# Reading the interface of a minibinder against a CheX-like protein

The starting design is an 84-residue, three-helix minibinder that lays its first helix against the target, a chemotaxis phosphatase CheX-like domain-containing protein.

Target sequence: MKAEKLYVFIDSVTNFFKQINSDKVLVDTPYIHDNEKPLAYDFSGIINITGPLEGSVYVSSETPMLRNILHTMGEPDKSIHLLKDLVGEIANTVSGNARKEFGSEFIISPPVIVDGVPTSTYLPKERRSYIIPVTWDKYKTIIGICLQ

Starting design: VPDPDFPKLGLTEWIVGRLALRKAIRQIVETAADPSAPDPGDRIRNARREFARQYERYKPYLGLSAEDAFRLFAELARRFLAQQ

Co-folded model of the target and the binder:
């Protein structure tokens, strides 16, 4: 994946989290990570992508990060089911915003939600992912991008 | 299959509304999957009626035709059942 296409995802991620909290959220420098031991936190939302780019995008978050996001949105329900649904909707929103730049042939699927690490179906072990780290105080999220 | 334009609503309204929709679809699926009801046809018809109600309630959060929304609901249903 070319660097200019990575910047579309960086912008999408940055815009999303700045709308949540512009003062305390840091979107850090992306890095490359081998899929042999994928990075993940407590819950992951996975988007399968087809078209001009093919592969997967995932969002993986610590539980306290997801609870903070819900709190900021005024949502009183903090159940584990809602946190899992939230991480999927974040992945959907970030990928959908990136779609605006890539055009209608950039097809995203409904999110798949897992505990922890996405399976090798989504992150083939012979490939590498770009990781965008996001922090809010001490709470962590990553966005993983495995597209070609 | 067309994807909706994101978002015409504010981000909070978009996310909270979609979370509420997912909860509603999960509830419909769990009710339809309950084996205590002896008539599978009635469970299917009731589930379809409830999906139509959820489409009308949540269509501002979808940006989809009814047909595309029902495809989405069916996909969500399959995934929720696979999680059980």
């Amino acid at each position: 994946m070319k660097a200019e296409k990575l910047y579309v995802f960086i912008d999408s991620v940055t815009n999303f989290f700045k709308q949540i909290n512009s003062d305390k959220v840091l979107v850090d420098t992306p890095y490359i990570h081998d899929n042999e031991k994928p990075l993940a936190y407590d819950f992951s939302g996975i988007i399968n992508i087809t078209g001009p780019l093919e592969g997967s995008v995932y969002v993986s978050s610590e539980t306290p990060m997801l609870r903070n996001i819900l709190h900021t949105m005024g949502e009183p329900d903090k159940s584990i089911h809602l946190l899992k649904d939230l991480v999927g909707e974040i992945a959907n929103t970030v990928s959908g915003n990136a779609r605006k730049e890539f055009g209608s042939e950039f097809i995203i699927s409904p999110p798949v939600i897992v505990d922890g690490v996405p399976t090798s179906t989504y992150l083939p072990k012979e490939r590498r992912s770009y990781i965008i780290p996001v922090t809010w105080d001490k709470y962590k999220t990553i966005i993983g991008i495995c597209l070609q | 299959v067309p994807d909706p334009d994101f978002p015409k609503l504010g981000l909070t309204e978009w996310i909270v509304g979609r979370l509420a929709l997912r909860k509603a679809i999960r509830q419909i699926v769990e009710t339809a999957a309950d084996p205590s009801a002896p008539d599978p046809g009635d469970r299917i018809r009731n589930a379809r009626r409830e999906f139509a109600r959820q489409y009308e309630r949540y269509k501002p959060y979808l940006g989809l035709s009814a047909e595309d929304a029902f495809r989405l609901f069916a996909e969500l249903a399959r995934r929720f059942l696979a999680q059980q």

On binder helix 1, L11, T12, I15 and L19 cover a largely hydrophobic surface that includes target F16, I20, M73, L82 and L86. Beside them, binder R18, R22, K23 and R26 form salt bridges with an acidic patch made of target D77, D85 and E89. Binder helix 3 rests against the target loop around P110.

Every structure and effect described here comes from computational prediction, not measurement. Each variant mutates the baseline, meaning the best binder so far.

## 1. D3K and R79Y

Binder D3, in the opening loop, has no stable contact, while R79 lies against target P110 and V112 and hydrogen-bonds to the backbone of P110 and P111. Would you keep D3K with R79Y or drop the pair?

Drop it; predicted binding suffers. The variant cannot be placed reliably, so the cause is uncertain, though tyrosine probably cannot reproduce arginine's hydrogen bonding.

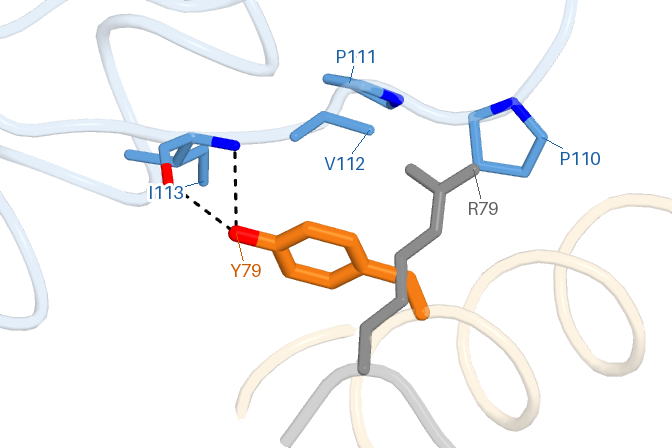
R79Y near target P110, P111, V112 and I113, with the old side chain gray, the new one orange and target residues blue. Dashes in these pictures mark polar contacts in a single prediction; a bond that most other predictions lack is treated as absent in the text.

## 2. T12V and A20I

Binder T12 rests on target M73, and binder A20 has no lasting partner. Do T12V and A20I affect binding?

They seem to: predicted binding weakens sharply, and no dependable pose emerges. Losing threonine's hydroxyl or adding bulk at position 20 could be responsible.

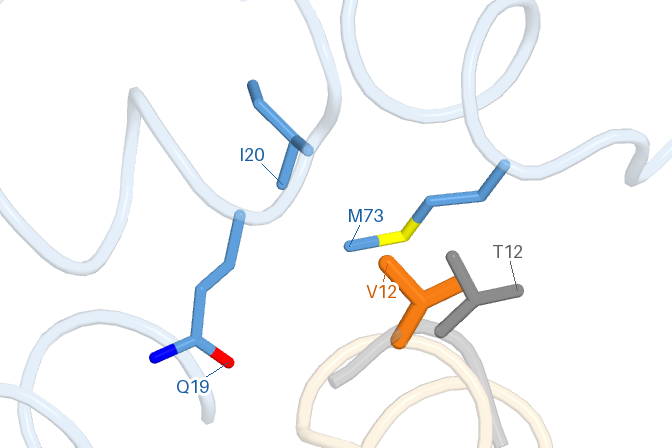
T12V beside target Q19, I20 and M73.

## 3. V16K and F80R

Binder V16 only grazes target M73 and E75, while F80 on binder helix 3 makes no consistent contact. Do V16K and F80R improve complementarity?

Yes, predicted binding improves greatly, and this becomes the baseline. In a shifted pose, binder K16 lies along target M73 and hydrogen-bonds to its backbone. Binder R80 meets target K84 and forms a salt bridge with D85. Long, positive side chains plausibly suit this acidic region, though neither mutation can be credited alone.

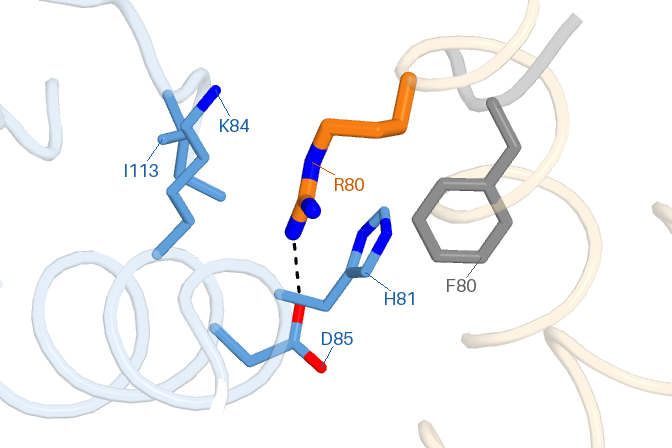
F80R with target H81, K84, D85 and I113.

## 4. P2I and R48Y

In the binder's loop, P2 touches target N92; R48 on binder helix 2 has no regular contact. Is a variant with P2I and R48Y worth keeping?

No; modelled binding suffers badly. Binder I2 reaches target I108 and makes a backbone hydrogen bond to R99, while binder Y48 stays unengaged. The bridge from binder R80 to target D85 disappears, which may outweigh the gains.

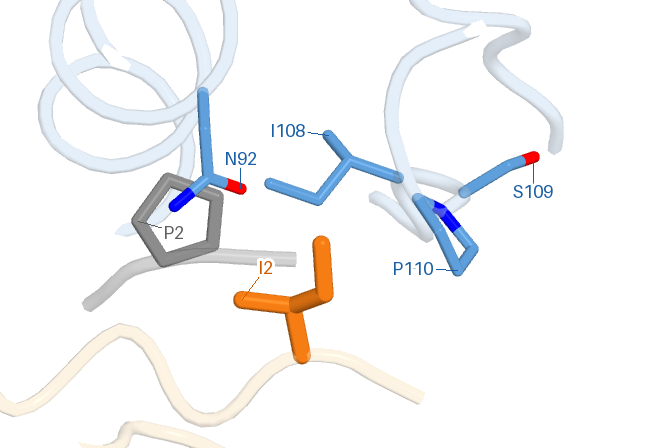
P2I near target N92, I108, S109 and P110, with the old binder laid onto the new pose.

## 5. P4D and K16E

Binder P4 sits against target N97, and binder K16 holds target M73. Can you tell whether P4D and K16E change binding?

They appear to: computed binding is far weaker. Neither new residue keeps a stable contact, and the binder sits differently. Glutamate cannot donate lysine's hydrogen bond, and the acidic patch may repel the added negative charge.

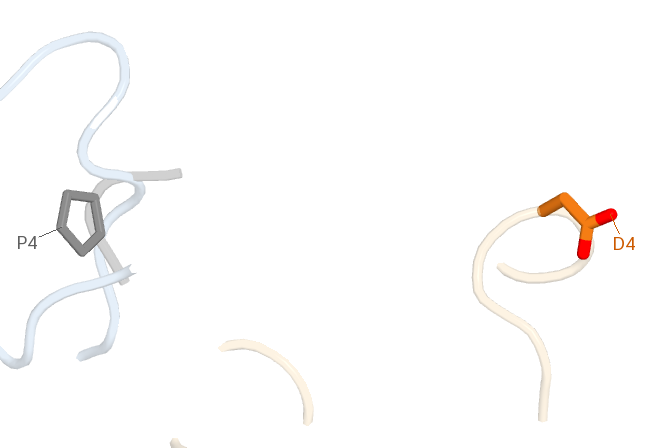
P4D, with the old binder laid onto the new pose and no target residue close enough to draw.

## 6. P2V, K8E and L76D

Binder loop residues P2 and K8 touch target N92 and Q19 respectively, while L76 on helix 3 brushes target P110 and P111. Do P2V, K8E and L76D make a better fit?

No, predicted binding worsens greatly. Both loop positions let go and the pose shifts. Binder D76 hydrogen-bonds to the backbone of target I113, but binder K16 loses its bond to target M73. The lost contacts may matter more than those gained.

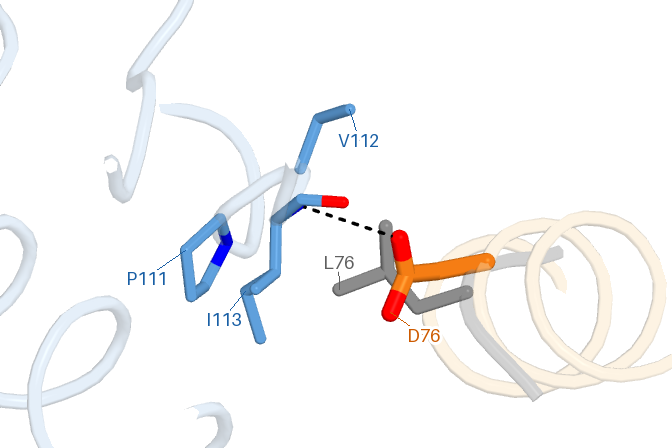
L76D near target P111, V112 and I113, with the old binder overlaid on the new pose.

## 7. I15V and R26S

Binder I15 nestles against target F16 and M73, while binder R26 leans on target H81 and pairs with D85. Would you carry I15V and R26S forward?

Leave them behind; predicted binding falls steeply. Binder V15 retains only target M73, and binder S26 loses both partners. Both side chains are probably too short for these jobs.

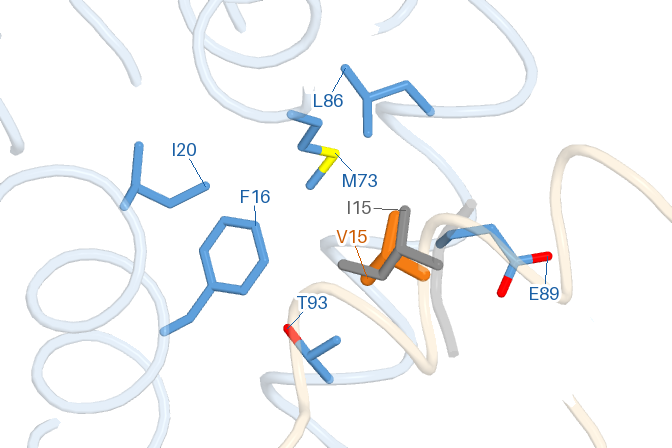
I15V among target F16, I20, M73, L86, E89 and T93.

## 8. L11D and I15L

Binder L11 covers target F16 and Q19, next to binder I15 on target F16 and M73. Do L11D and I15L make a difference?

Apparently so: modelled binding weakens. Binder L15 keeps its partners and adds target L86 and E89, but binder D11 merely skims target Q19. Losing the hydrophobic cover that position 11 gives target F16 is a likely cost.

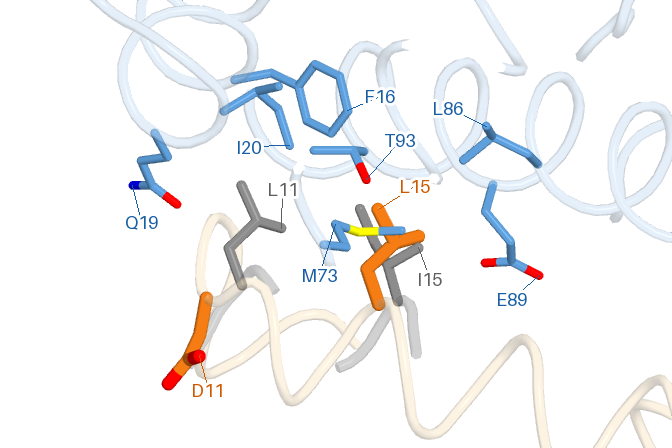
I15L and L11D with target F16, Q19, I20, M73, L86, E89 and T93.

## 9. T12N and F73N

Binder T12 contacts target M73, and F73 on binder helix 3 just reaches target E89. Do T12N and F73N help the surfaces match?

No, computed binding is much worse. Binder N12 only brushes target Q19, I20 and M73, and binder N73 has no steady partner. Looser packing may be the cause, or the phenylalanine may have been supporting the binder's own fold.

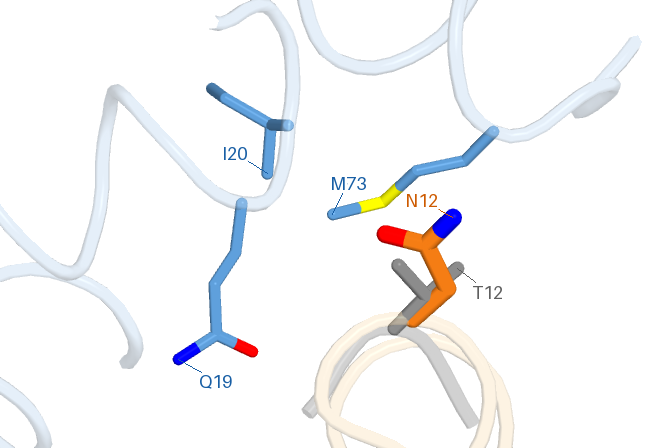
T12N beside target Q19, I20 and M73.

## 10. R22N and F73K

Binder R22 forms salt bridges with target D85 and E89, and binder F73 lightly touches the latter. Should R22N and F73K stay or go?

They go; predicted binding suffers severely. There is no trustworthy pose to inspect, but removing a positive charge from between two target acids is a plausible cause.

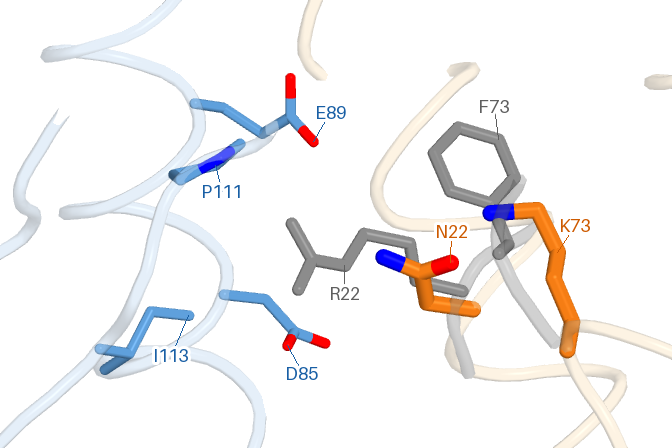
R22N and F73K with target D85, E89, P111 and I113.

## 11. F6P and T12Q

F6 in the binder's loop has no settled contact, and binder T12 still rests on target M73. Do F6P and T12Q alter binding?

They seem to: predicted binding improves, making this the baseline. Binder P6 fits against target T93, G96 and N97, with a backbone hydrogen bond to K100. Binder Q12 keeps target M73 and bonds to the backbone of Q19. Proline's rigidity may steady the loop, although either mutation could contribute.

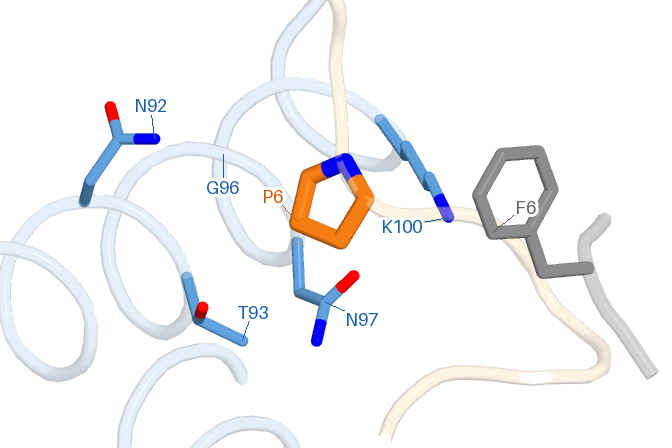
F6P near target N92, T93, G96, N97 and K100, with the old binder laid onto the new pose.

## 12. L9D, Q12T and L76D

Binder loop residue L9 has no stable contact, Q12 engages target Q19 and M73, and binder L76 now rests on target P110. Do L9D, Q12T and L76D improve the interface?

Yes, modelled binding improves, and all three join the baseline. Binder T12 makes the same contacts as glutamine, neither aspartate holds the target, and binder R22 loses its bridge to target D85. These contacts do not explain the gain. L76D also appears in variant 6, so a losing combination need not condemn each member.

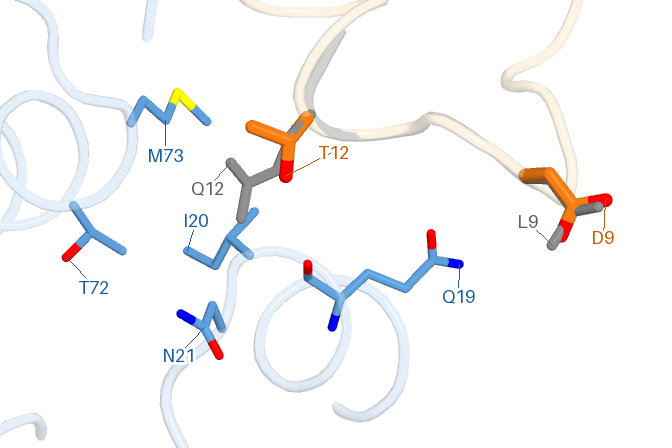
Q12T and L9D with target Q19, I20, N21, T72 and M73.

## 13. L11Q, T12Y and R26H

Binder L11 touches target F16, Q19 and T93; binder T12 holds target Q19 and M73; and binder R26 meets target H81 and D85. Would you keep L11Q, T12Y and R26H?

Drop them; predicted binding declines. Binder Q11 hydrogen-bonds to target Q19 and N97, and binder Y12 to target Q19, T72 and M73. Yet position 11 leaves target F16, and binder H26 offers target D85 a hydrogen bond in place of a salt bridge. Extra polar contacts apparently do not repay those losses.

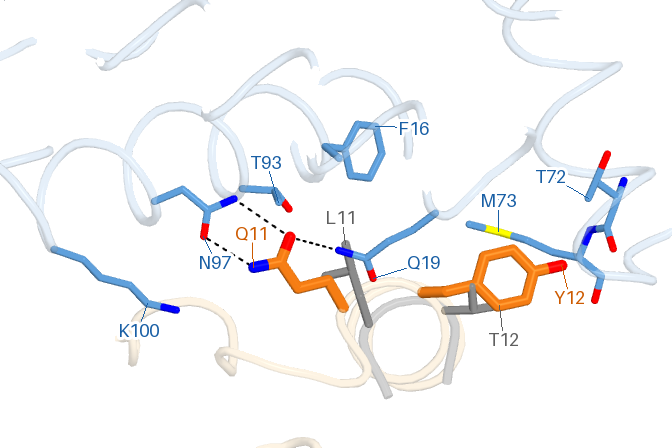
L11Q and T12Y with target F16, Q19, T72, M73, T93, N97 and K100.

## 14. L19I and R22N

Binder L19 sits among target L82, D85 and L86, while binder R22 lies over target D85 and pairs with E89. Do L19I and R22N matter for binding?

It seems so: computed binding weakens greatly. Binder I19 keeps the two leucines but loses target D85, and binder N22 scarcely reaches either acid. As in variant 10, the missing charge is a suspect, though isoleucine's different branching may also hurt.

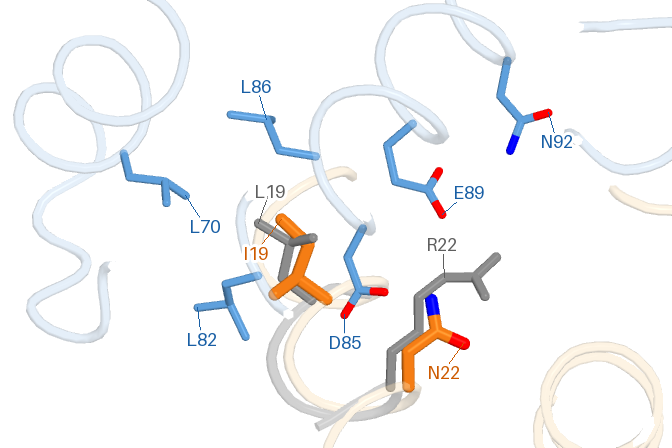
L19I and R22N with target L70, L82, D85, L86, E89 and N92.

## 15. L19V and R79H

Binder L19 spans target L82, D85 and L86, and binder R79 leans on target P110. Do L19V and R79H improve complementarity?

No, predicted binding is far worse. Binder V19 reaches only target L82, binder H79 disengages, and binder T12 slips off target M73. Both replacements probably lack the necessary reach.

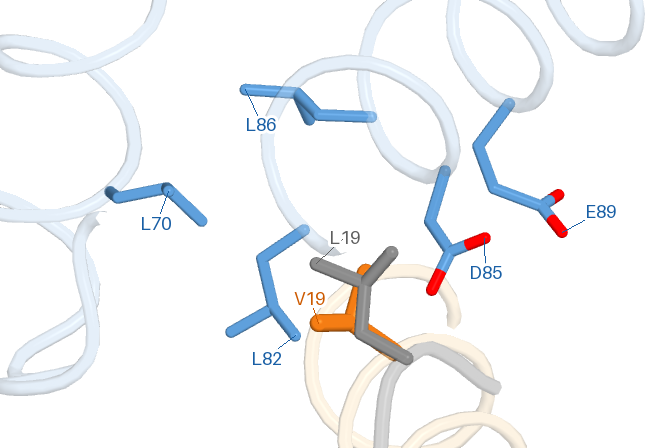
L19V among target L70, L82, D85, L86 and E89.

## 16. L11F and R22V

Binder L11 contacts target F16, Q19 and T93, and binder R22 covers target D85 while bridging to E89. Would you adopt L11F with R22V?

No; modelled binding suffers heavily. Binder F11 keeps leucine's partners and adds target I20, while binder V22 still touches target D85 but cannot form a salt bridge. The lost charge is the likelier cause, since every variant replacing R22 fares much worse, although always alongside another mutation.

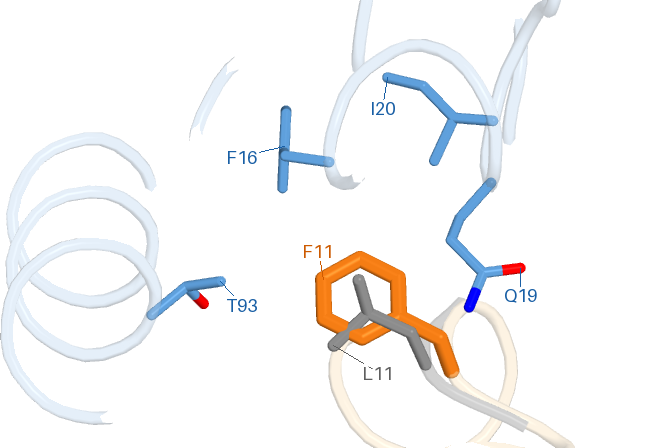
L11F with target F16, Q19, I20 and T93.

## What this target wants from a binder

The best design is variant 12, which carries F6P, L9D, V16K, L76D and F80R and is predicted to bind far better than the start, with a confidently modelled interface.

Final design: VPDPDPPKDGLTEWIKGRLALRKAIRQIVETAADPSAPDPGDRIRNARREFARQYERYKPYLGLSAEDAFRLFAEDARRRLAQQ

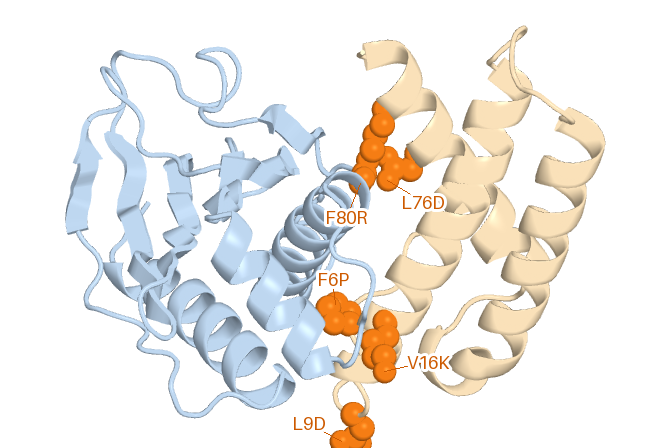
The whole final complex, with the target pale blue, the binder pale orange and side chains that differ from the start as orange spheres.

Because the mutations come in groups, preferences at single positions remain inferences. The predictions favor a hydrophobic stripe on binder helix 1: L11 and I15 over target F16, and binder L19 against target L82 and L86. At its edge, binder T12 and K16 combine packing on target M73 with hydrogen bonds to the target backbone. Glutamine also appears workable at position 12.

Around that stripe, they favor long, positive side chains. Binder R18 and R22 pair with target E89, binder K23 with target D77, and binder R26 and R80 with target D85. On the flanks, binder P6 fits against the target helix around G96, and binder R79 reaches target P110.

The predictions argue against polar residues at binder position 11, valine at 15, beta-branched residues at 19, an acid at 16, and giving up arginine at 22, 26 or 79. New contacts elsewhere tend not to compensate when that central packing or those charges are removed.